# Substitutions in a minibinder against a Colletotrichum phosphatidylethanolamine-binding protein

The target is a phosphatidylethanolamine-binding protein from Colletotrichum, possibly just one domain of it.

Target sequence: MNAYVEVTLSWLLKNSRAHDTKSFYTSPAFASHSEQTITVTSPDCGASPATLGPEYITEGGGRIPALSWSAPLDLESKVKEWLIVVEDPDAPLPTPICHGVYGGIAPEKKQVNPKDFEIEDEGKSLLKGGFHWGKGRREGVYVPPRPLMNHGTHRYFFQIVALSEPLDRTMLEARATREQVAGAIQGKVLGWGMWVGSCERKWT

Starting minibinder sequence: MPFFDDEDDDLDDLLDRIIRSVDTLIDIVERLRRRNRDRDDRDRRRLTFLIAFLKAMRSELRNPDDDVFQ

Co-folded model of the target and the binder:
């Protein structure tokens, strides 16, 4: 998009943001889980909330932040799988933009690194981390931040969900949508937490 | 009933609304230029540039890049 057009569009849409109430952690499966119980940090970026450096933005290569998390011991003992959903609630659409869906994470795996998101088997949507990627806003394993230029700071919600049961393998292998996983986790949520990274694109 | 809107449908609705507003602005600025056809050449050139920009913006919004609203 031409920079003059993009900046004009951003000015027109400057108040279209903060759609937190349509974020994944607010969907029906979380009705009895209003508070975070999982602590999420980034070995790369530090504690939440953090500023995402240029390497994490599309134009800087789109590096995915490493994430590390922990939960109370009694919660952790019940976990059968983890789920990660990445969203931008500050984009000018009424529903947060989905940057990625990652299901089938083994219960003993409480950290993800960029190498875990490399493709192992494209036909099964399988990653080297042993889990599956779903459908985000764009094709690919991960949709890096590319916030609208001069639209202000965008927050990126890296949401971790503890599940009491595994998700269906056929669904995961077919690249699950955010809606599919939101329905599939009903009655299975043990807890959740999120890490917030933020960035801004300025026209200069 | 789905909790999440379809992102492409939301984008299409948003862009359609903006395009309708841009069409209205083009019409207004074209009428202003016609009313000032025998006035200051500098002002007519500014209105002509504004119309060209608004038409370029409309064209981009009708055919957005794949990475728009990423």
């Amino acid at each position: 998009m031409n920079a003059y057009v993009e900046v004009t569009l951003s000015w027109l849409l400057k108040n279209s943001r903060a759609h937190d109430t349509k974020s994944f952690y607010t969907s029906p499966a979380f009705a009895s889980h209003s508070e975070q119980t999982i602590t999420v940090t980034s070995p790369d970026c530090g504690a939440s909330p953090a500023t995402l450096g240029p390497e994490y933005i599309t134009e800087g290569g789109g590096r995915i932040p490493a994430l590390s998390w922990s939960a109370p011991l009694d919660l952790e003992s019940k976990v059968k799988e983890w789920l990660i959903v990445v969203e931008d609630p500050d984009a000018p659409l009424p529903t947060p933009i989905c940057h990625g869906v990652y299901g089938g994470i083994a219960p003993e795996k409480k950290q993800v690194n960029p190498k875990d998101f490399e493709i192992e088997d494209e036909g099964k949507s399988l990653l080297k981390g042993g889990f599956h990627w779903g459908k985000g806003r764009r094709e690919g394993v991960y949709v890096p931040p590319r916030p609208l230029m001069n639209h202000g700071t965008h927050r990126y919600f890296f949401q971790i969900v503890a599940l009491s049961e595994p998700l269906d393998r056929t669904m995961l292998e077919a690249r699950a949508t955010r809606e599919q996983v939101a329905g599939a986790i009903q009655g299975k949520v043990l807890g959740w937490g999120m890490w917030v990274g933020s960035c801004e694109r300025k026209w200069t | 009933m789905p909790f999440f809107d379809d992102e492409d449908d939301d984008l299409d609705d948003l862009l359609d609304r903006i395009i309708r507003s841009v069409d209205t602005l083009i019409d207004i600025v074209e009428r202003l230029r016609r009313r000032n056809r025998d006035r200051d050449d500098r002002d007519r050139r500014r209105l002509t540039f504004l119309i060209a920009f608004l038409k370029a913006m409309r064209s981009e919004l009708r055919n957005p890049d794949d990475d728009v609203f990423q």

All structures and binding outcomes here are computed predictions, and none has been measured in an assay.

## The terminal loops and first helix

Binder F3, in the N-terminal loop, rests against target K22, T26, S27 and P28, and its backbone hydrogen-bonds to K22 and E179. How does the F3→W mutant compare in affinity with the parent sequence, meaning the best design so far?

It is predicted to fall short. Tryptophan still reaches target T26, S27 and P28, but the backbone bonds disappear, as does the one from binder F4 to target E179. The larger ring probably displaces the loop.

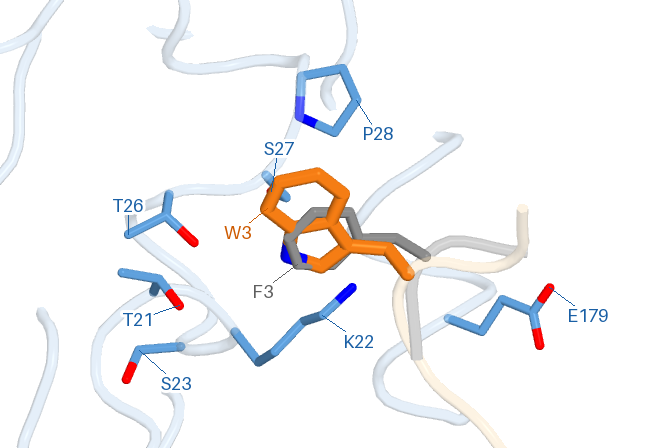
Close-up of F3→W near target K22, T26, P28 and E179, with the old side chain gray, the new one orange and target residues blue. In every panel, a dashed line is a polar contact in that particular model; only those that persist from model to model count as bonds in the text.

Binder D10, in the first helix, touches target P94, while V68, in the C-terminal loop, makes a backbone hydrogen bond to target R138. True or false: D10→E with V68→L would cost some binding.

False; predicted binding improves, and this mutant becomes the parent sequence. The longer glutamate keeps target P94 and hydrogen-bonds to the side chain and backbone of T95, while binder D5 gives up a bond to that threonine. Leucine meets target M1, without the R138 bond. Extra reach may help at either position, but neither substitution is tested alone.

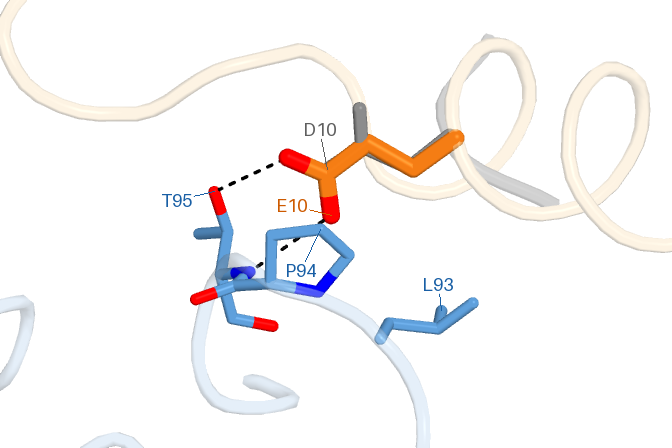
Close-up of D10→E with target L93, P94 and T95.

Binder P2, in the N-terminal loop, lies against target E179. True or false: relative to the parent sequence, P2→Y would favor binding.

False; it is predicted to disfavor binding. Tyrosine finds no lasting contact, and binder F3 loses target S27, P28 and its backbone bond to K22. Proline's rigidity may help hold its neighbor in place.

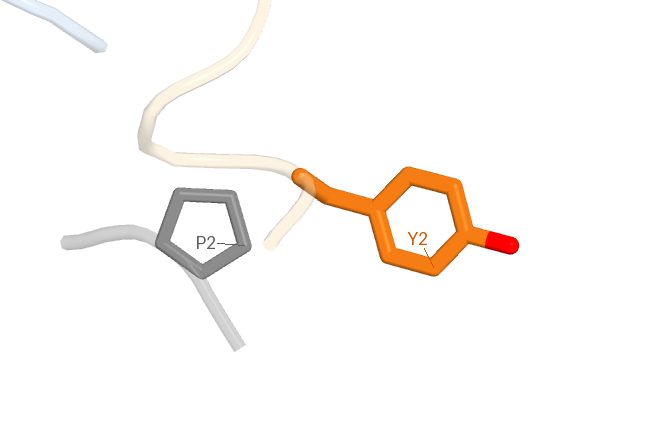
Close-up of P2→Y, with the parent binder overlaid on the mutant's pose.

## The second helix and the loops

Binder L61, in the second helix, contacts target L9, and D67, in the C-terminal loop, forms a salt bridge with target R146. In which direction does L61→V with D67→N shift affinity?

Downward, by prediction. Valine has no stable target contact, although binder I18 now touches target L9. Asparagine hydrogen-bonds to target R146 but lacks the charge for a salt bridge. Either loss could contribute.

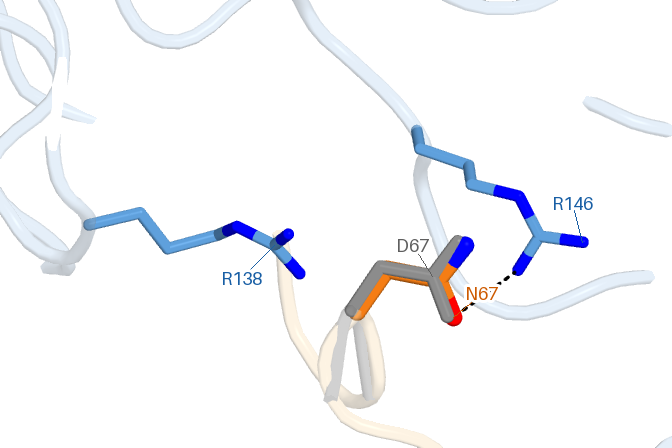
Close-up of D67→N with target R138 and R146.

Binder F4, in the N-terminal loop, nestles among target F24, T95, R178 and E179, with a backbone hydrogen bond to E179. Suppose F4→Y were introduced. What would happen to binding?

It is expected to weaken. Tyrosine touches only target E179, and binder F3 loses its backbone bonds too. The site seems to suit a nonpolar ring, with little tolerance for an added hydroxyl.

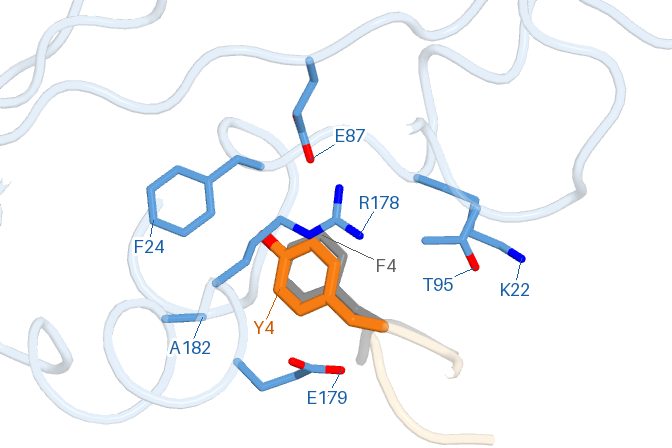
Close-up of F4→Y with target F24, E87, T95, R178 and E179.

The parent sequence still has L61 against target L9. How does the L61→I mutant compare in affinity?

Its predicted affinity is lower. Like valine, isoleucine makes no persistent target contact. Both branch close to the backbone, so leucine's shape probably matters as well as its hydrophobicity.

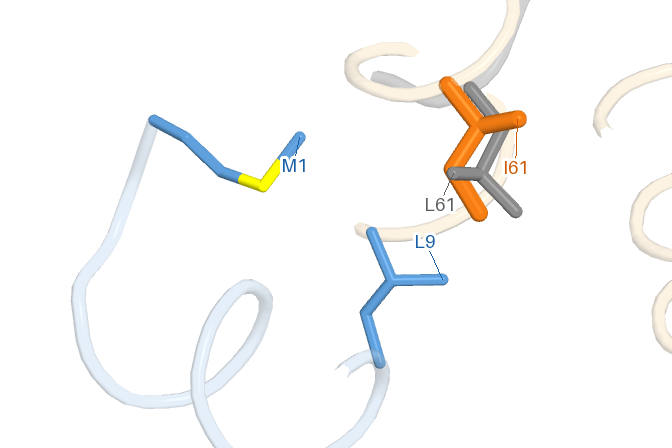
Close-up of L61→I with target M1 and L9.

Binder F3 lies along target K22, T26, S27 and P28, while M57, in the second helix, touches target V5, T8 and L9. True or false: F3→L with M57→F would cost some binding.

False; predicted binding is about the same, and the parent sequence stays. Leucine contacts target P28 and E179, keeping the backbone bond to E179 but not to K22. Phenylalanine retains methionine's partners and adds target L12. Both substitutions may be neutral, or one may offset the other.

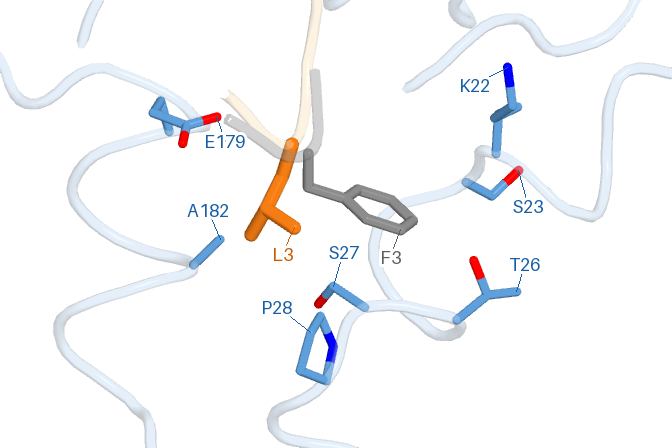
Close-up of F3→L with target K22, T26, S27, P28 and E179.

Binder F4 sits between target F24, T95, R178 and E179. True or false: F4→E would favor binding.

False; the model predicts weaker binding. Glutamate settles on no target residue, despite the positive charge of R178, and binder D6 ends up near the like-charged target E179. As with tyrosine, a polar group seems a poor replacement for the plain ring.

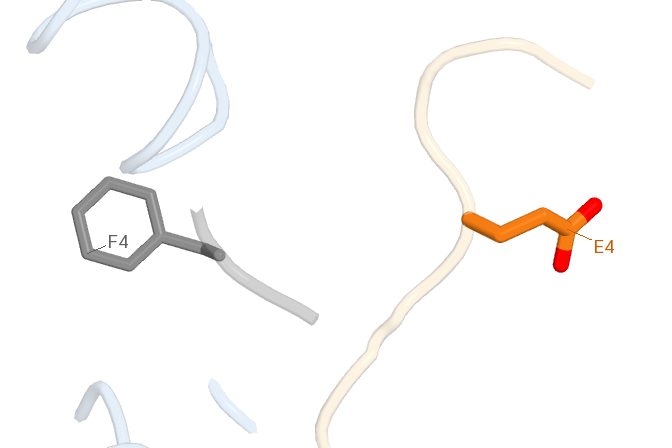
Close-up of F4→E, with the parent binder overlaid on the mutant's pose.

## Around the target's N-terminal helix

Binder A56, in the second helix, has no consistent contact with the target. Which way does A56→L shift affinity?

Upward, according to the prediction, and the substitution joins the parent sequence. Leucine reaches target N2 and V5, while binder E60 lets go of V5. The larger side chain probably covers nonpolar surface that alanine cannot reach.

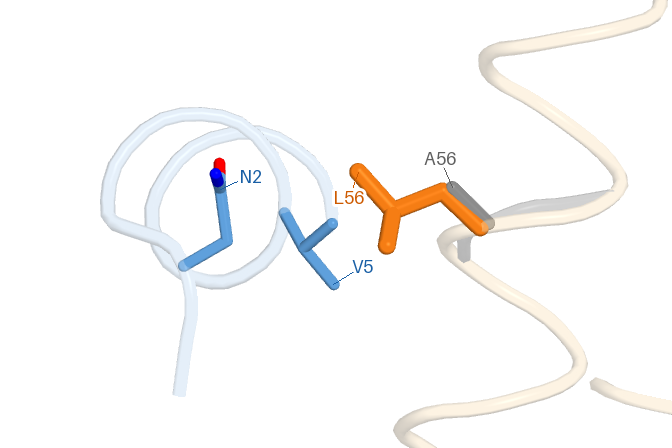
Close-up of A56→L with target N2 and V5.

Binder F53, also in the second helix, leans on target Y4, V5 and T8. Suppose F53→H were introduced. What would happen to binding?

Computed binding weakens. Histidine keeps target Y4 and V5 but loses T8. A smaller, more polar ring probably covers this face of the target helix less well.

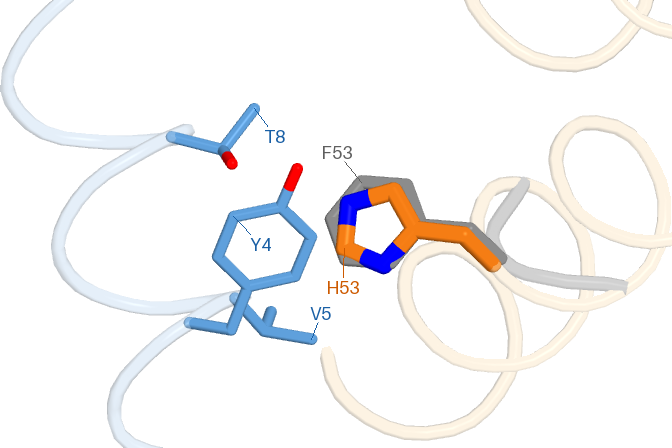
Close-up of F53→H with target Y4, V5 and T8.

Binder L68, in the C-terminal loop, touches target M1. How does the L68→W mutant compare with the parent sequence?

It is predicted to bind less well. Tryptophan keeps target M1, adds L9 and makes a backbone bond to R138. However, binder F69 loses target L9, and binder D65 no longer rests against target M1. The bulky ring may gain its contacts at its neighbors' expense.

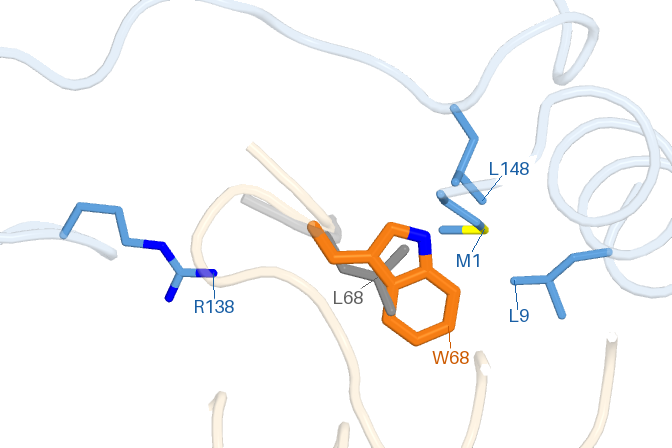
Close-up of L68→W with target M1, L9, R138 and L148.

## The first helix and the aromatic side chains

Binder L11, in the first helix, meets target L93. True or false: L11→A would cost some binding.

False; predicted binding rises, and alanine is carried forward. It still touches target L93, and binder D5 gains a backbone bond to target T95, while binder L56 loses target N2 and binder F69 loses target L9. A smaller side chain may let the helix settle better, though the contacts do not clearly explain the gain.

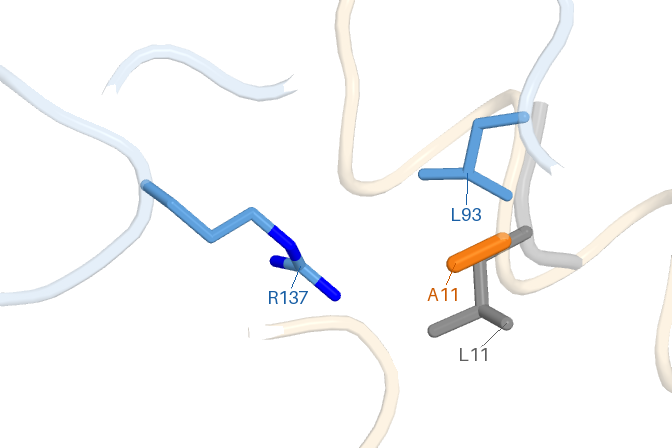
Close-up of L11→A with target L93 and R137.

Binder F53 covers target Y4, V5 and T8. Binder F69, in the C-terminal loop, fits against target L13, P92 and L93, with a backbone bond to R137. True or false: F53→W with F69→N would favor binding.

False; predicted binding falls sharply. The model cannot place the binder reliably, so no new contacts can be read. Asparagine is plausibly a poor match for the nonpolar site of F69, but tryptophan's bulk could also contribute.

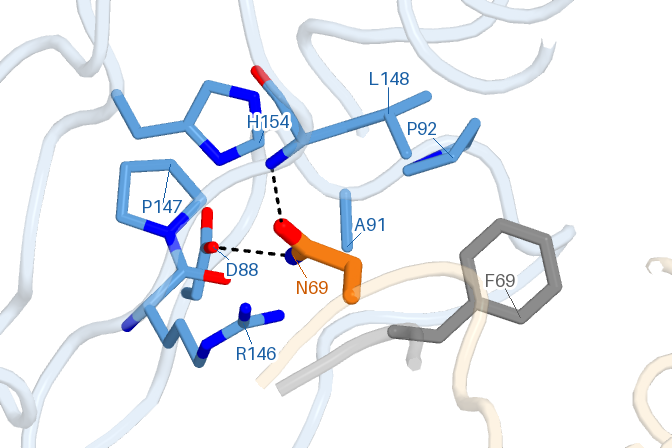
Close-up of F69→N with target P92, R146, P147 and L148.

Binder F4 contacts target F24, T95, R178 and E179. Binder E60, in the second helix, touches target M1, N2 and V5 and hydrogen-bonds to the N2 backbone. In which direction does F4→R with E60→L shift affinity?

Steeply downward, in the prediction. Arginine finds no stable partner, and binder P2 and F3 lose contacts as well. Leucine keeps only target V5 and cannot make glutamate's hydrogen bond. The result fits the earlier polar substitutions at position 4, though the share due to E60→L is unknown.

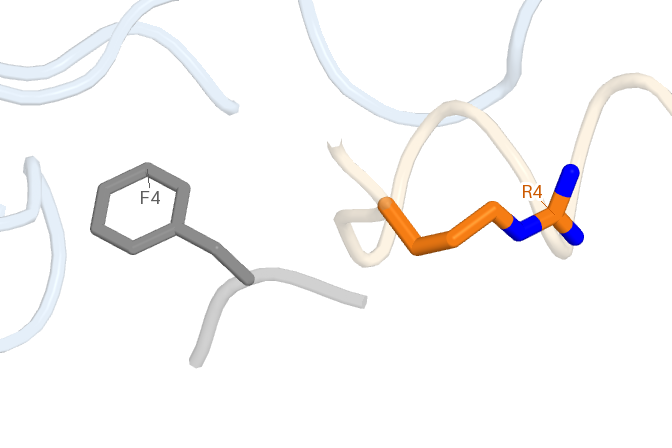
Close-up of F4→R, with the parent binder overlaid on the mutant's pose.

The ring of binder F69 lies against target L13, P92 and L93. Suppose F69→A alone were introduced. What would happen to binding?

It is predicted to weaken greatly, with no trustworthy bound arrangement. This mutant isolates position 69 and suggests that its large nonpolar side chain anchors the C-terminal loop, a job that neither alanine nor asparagine seems able to do.

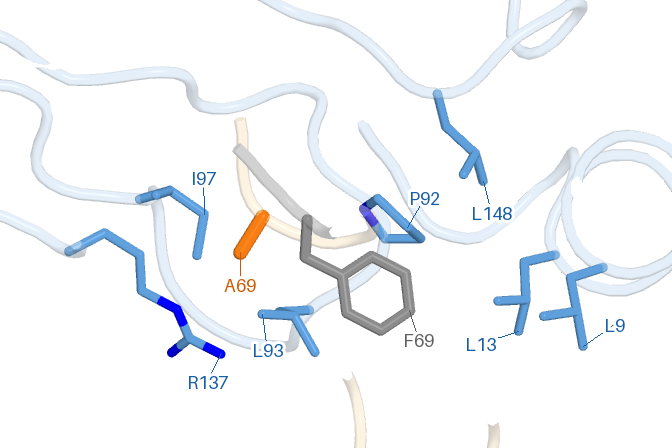
Close-up of F69→A with target L9, L13, P92, L93 and L148.

Binder F53 rests on target Y4, V5 and T8, while binder L68 touches target M1 and makes a backbone bond to R138. How does the mutant with F53→Y and L68→F compare with the parent sequence?

It falls short in predicted affinity. Tyrosine hydrogen-bonds to target T8 and the Y4 backbone, but loses the close packing against T8. Phenylalanine adds target L9 and drops the R138 bond, while binder E60 and D65 lose interactions with target M1. Polarity at 53 or bulk at 68 could be responsible, and each echoes an earlier mutant.

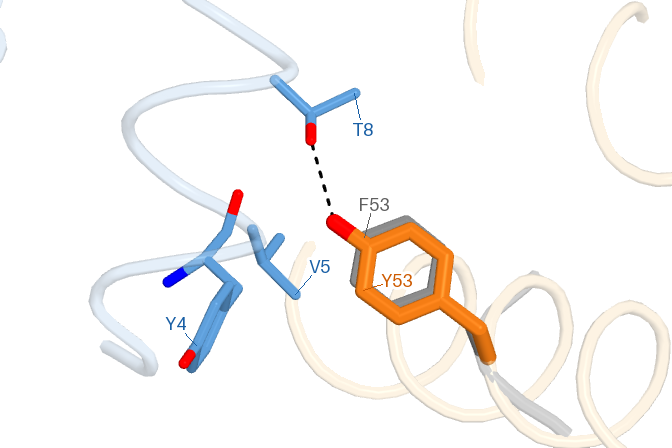
Close-up of F53→Y with target Y4, V5 and T8.

Binder L14, in the first helix, sits against target L13. True or false: L14→K would cost some binding.

True; the predicted loss is large, and the binder's position becomes uncertain. Lysine probably brings a charge into a hydrophobic contact that has nothing to balance it.

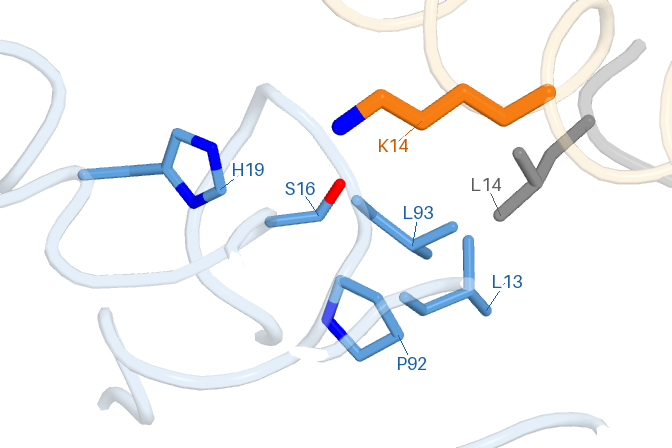
Close-up of L14→K, overlaid on the parent's pose, with target L13, P92 and L93.

## What the target wants from a binder

The best design carries D10→E, L11→A, A56→L and V68→L. It has a confidently modelled interface and is predicted to bind far better than the starting design.

Final sequence: MPFFDDEDDEADDLLDRIIRSVDTLIDIVERLRRRNRDRDDRDRRRLTFLIAFLKLMRSELRNPDDDLFQ

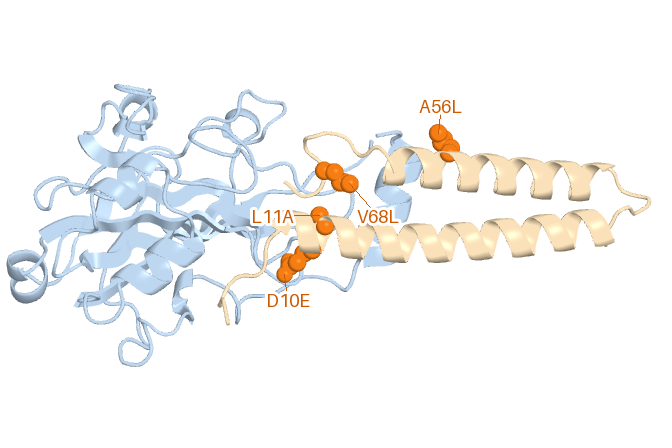
The final complex, with the target pale blue, the binder pale orange and side chains that differ from the start as orange spheres.

The predictions favor nonpolar anchors on the binder: F69 against target L13, P92 and L93, L14 against target L13, and F4 beside target F24 and R178. Along the target's N-terminal helix, they favor phenylalanine at binder position 53 and leucines at 56 and 61. Binder position 11 does better small, and proline at 2 appears to support the loop carrying F3.

Binder E10, bonded to target T95, and L68, against target M1, are favored as a pair. Binder E60 at target N2 and D67 at target R146 are reasonable to keep, though neither is tested alone. The salt bridges from binder E7 to target R178 and binder D8 to target R137 appear in the model but are untested.

The predictions argue against polar or charged side chains at binder positions 4, 14 and 53, shrinking F69, branching near the backbone at 61, and tryptophan at 3 or 68. Added bulk looks useful where it reaches uncovered surface, and costly where it disturbs neighboring contacts.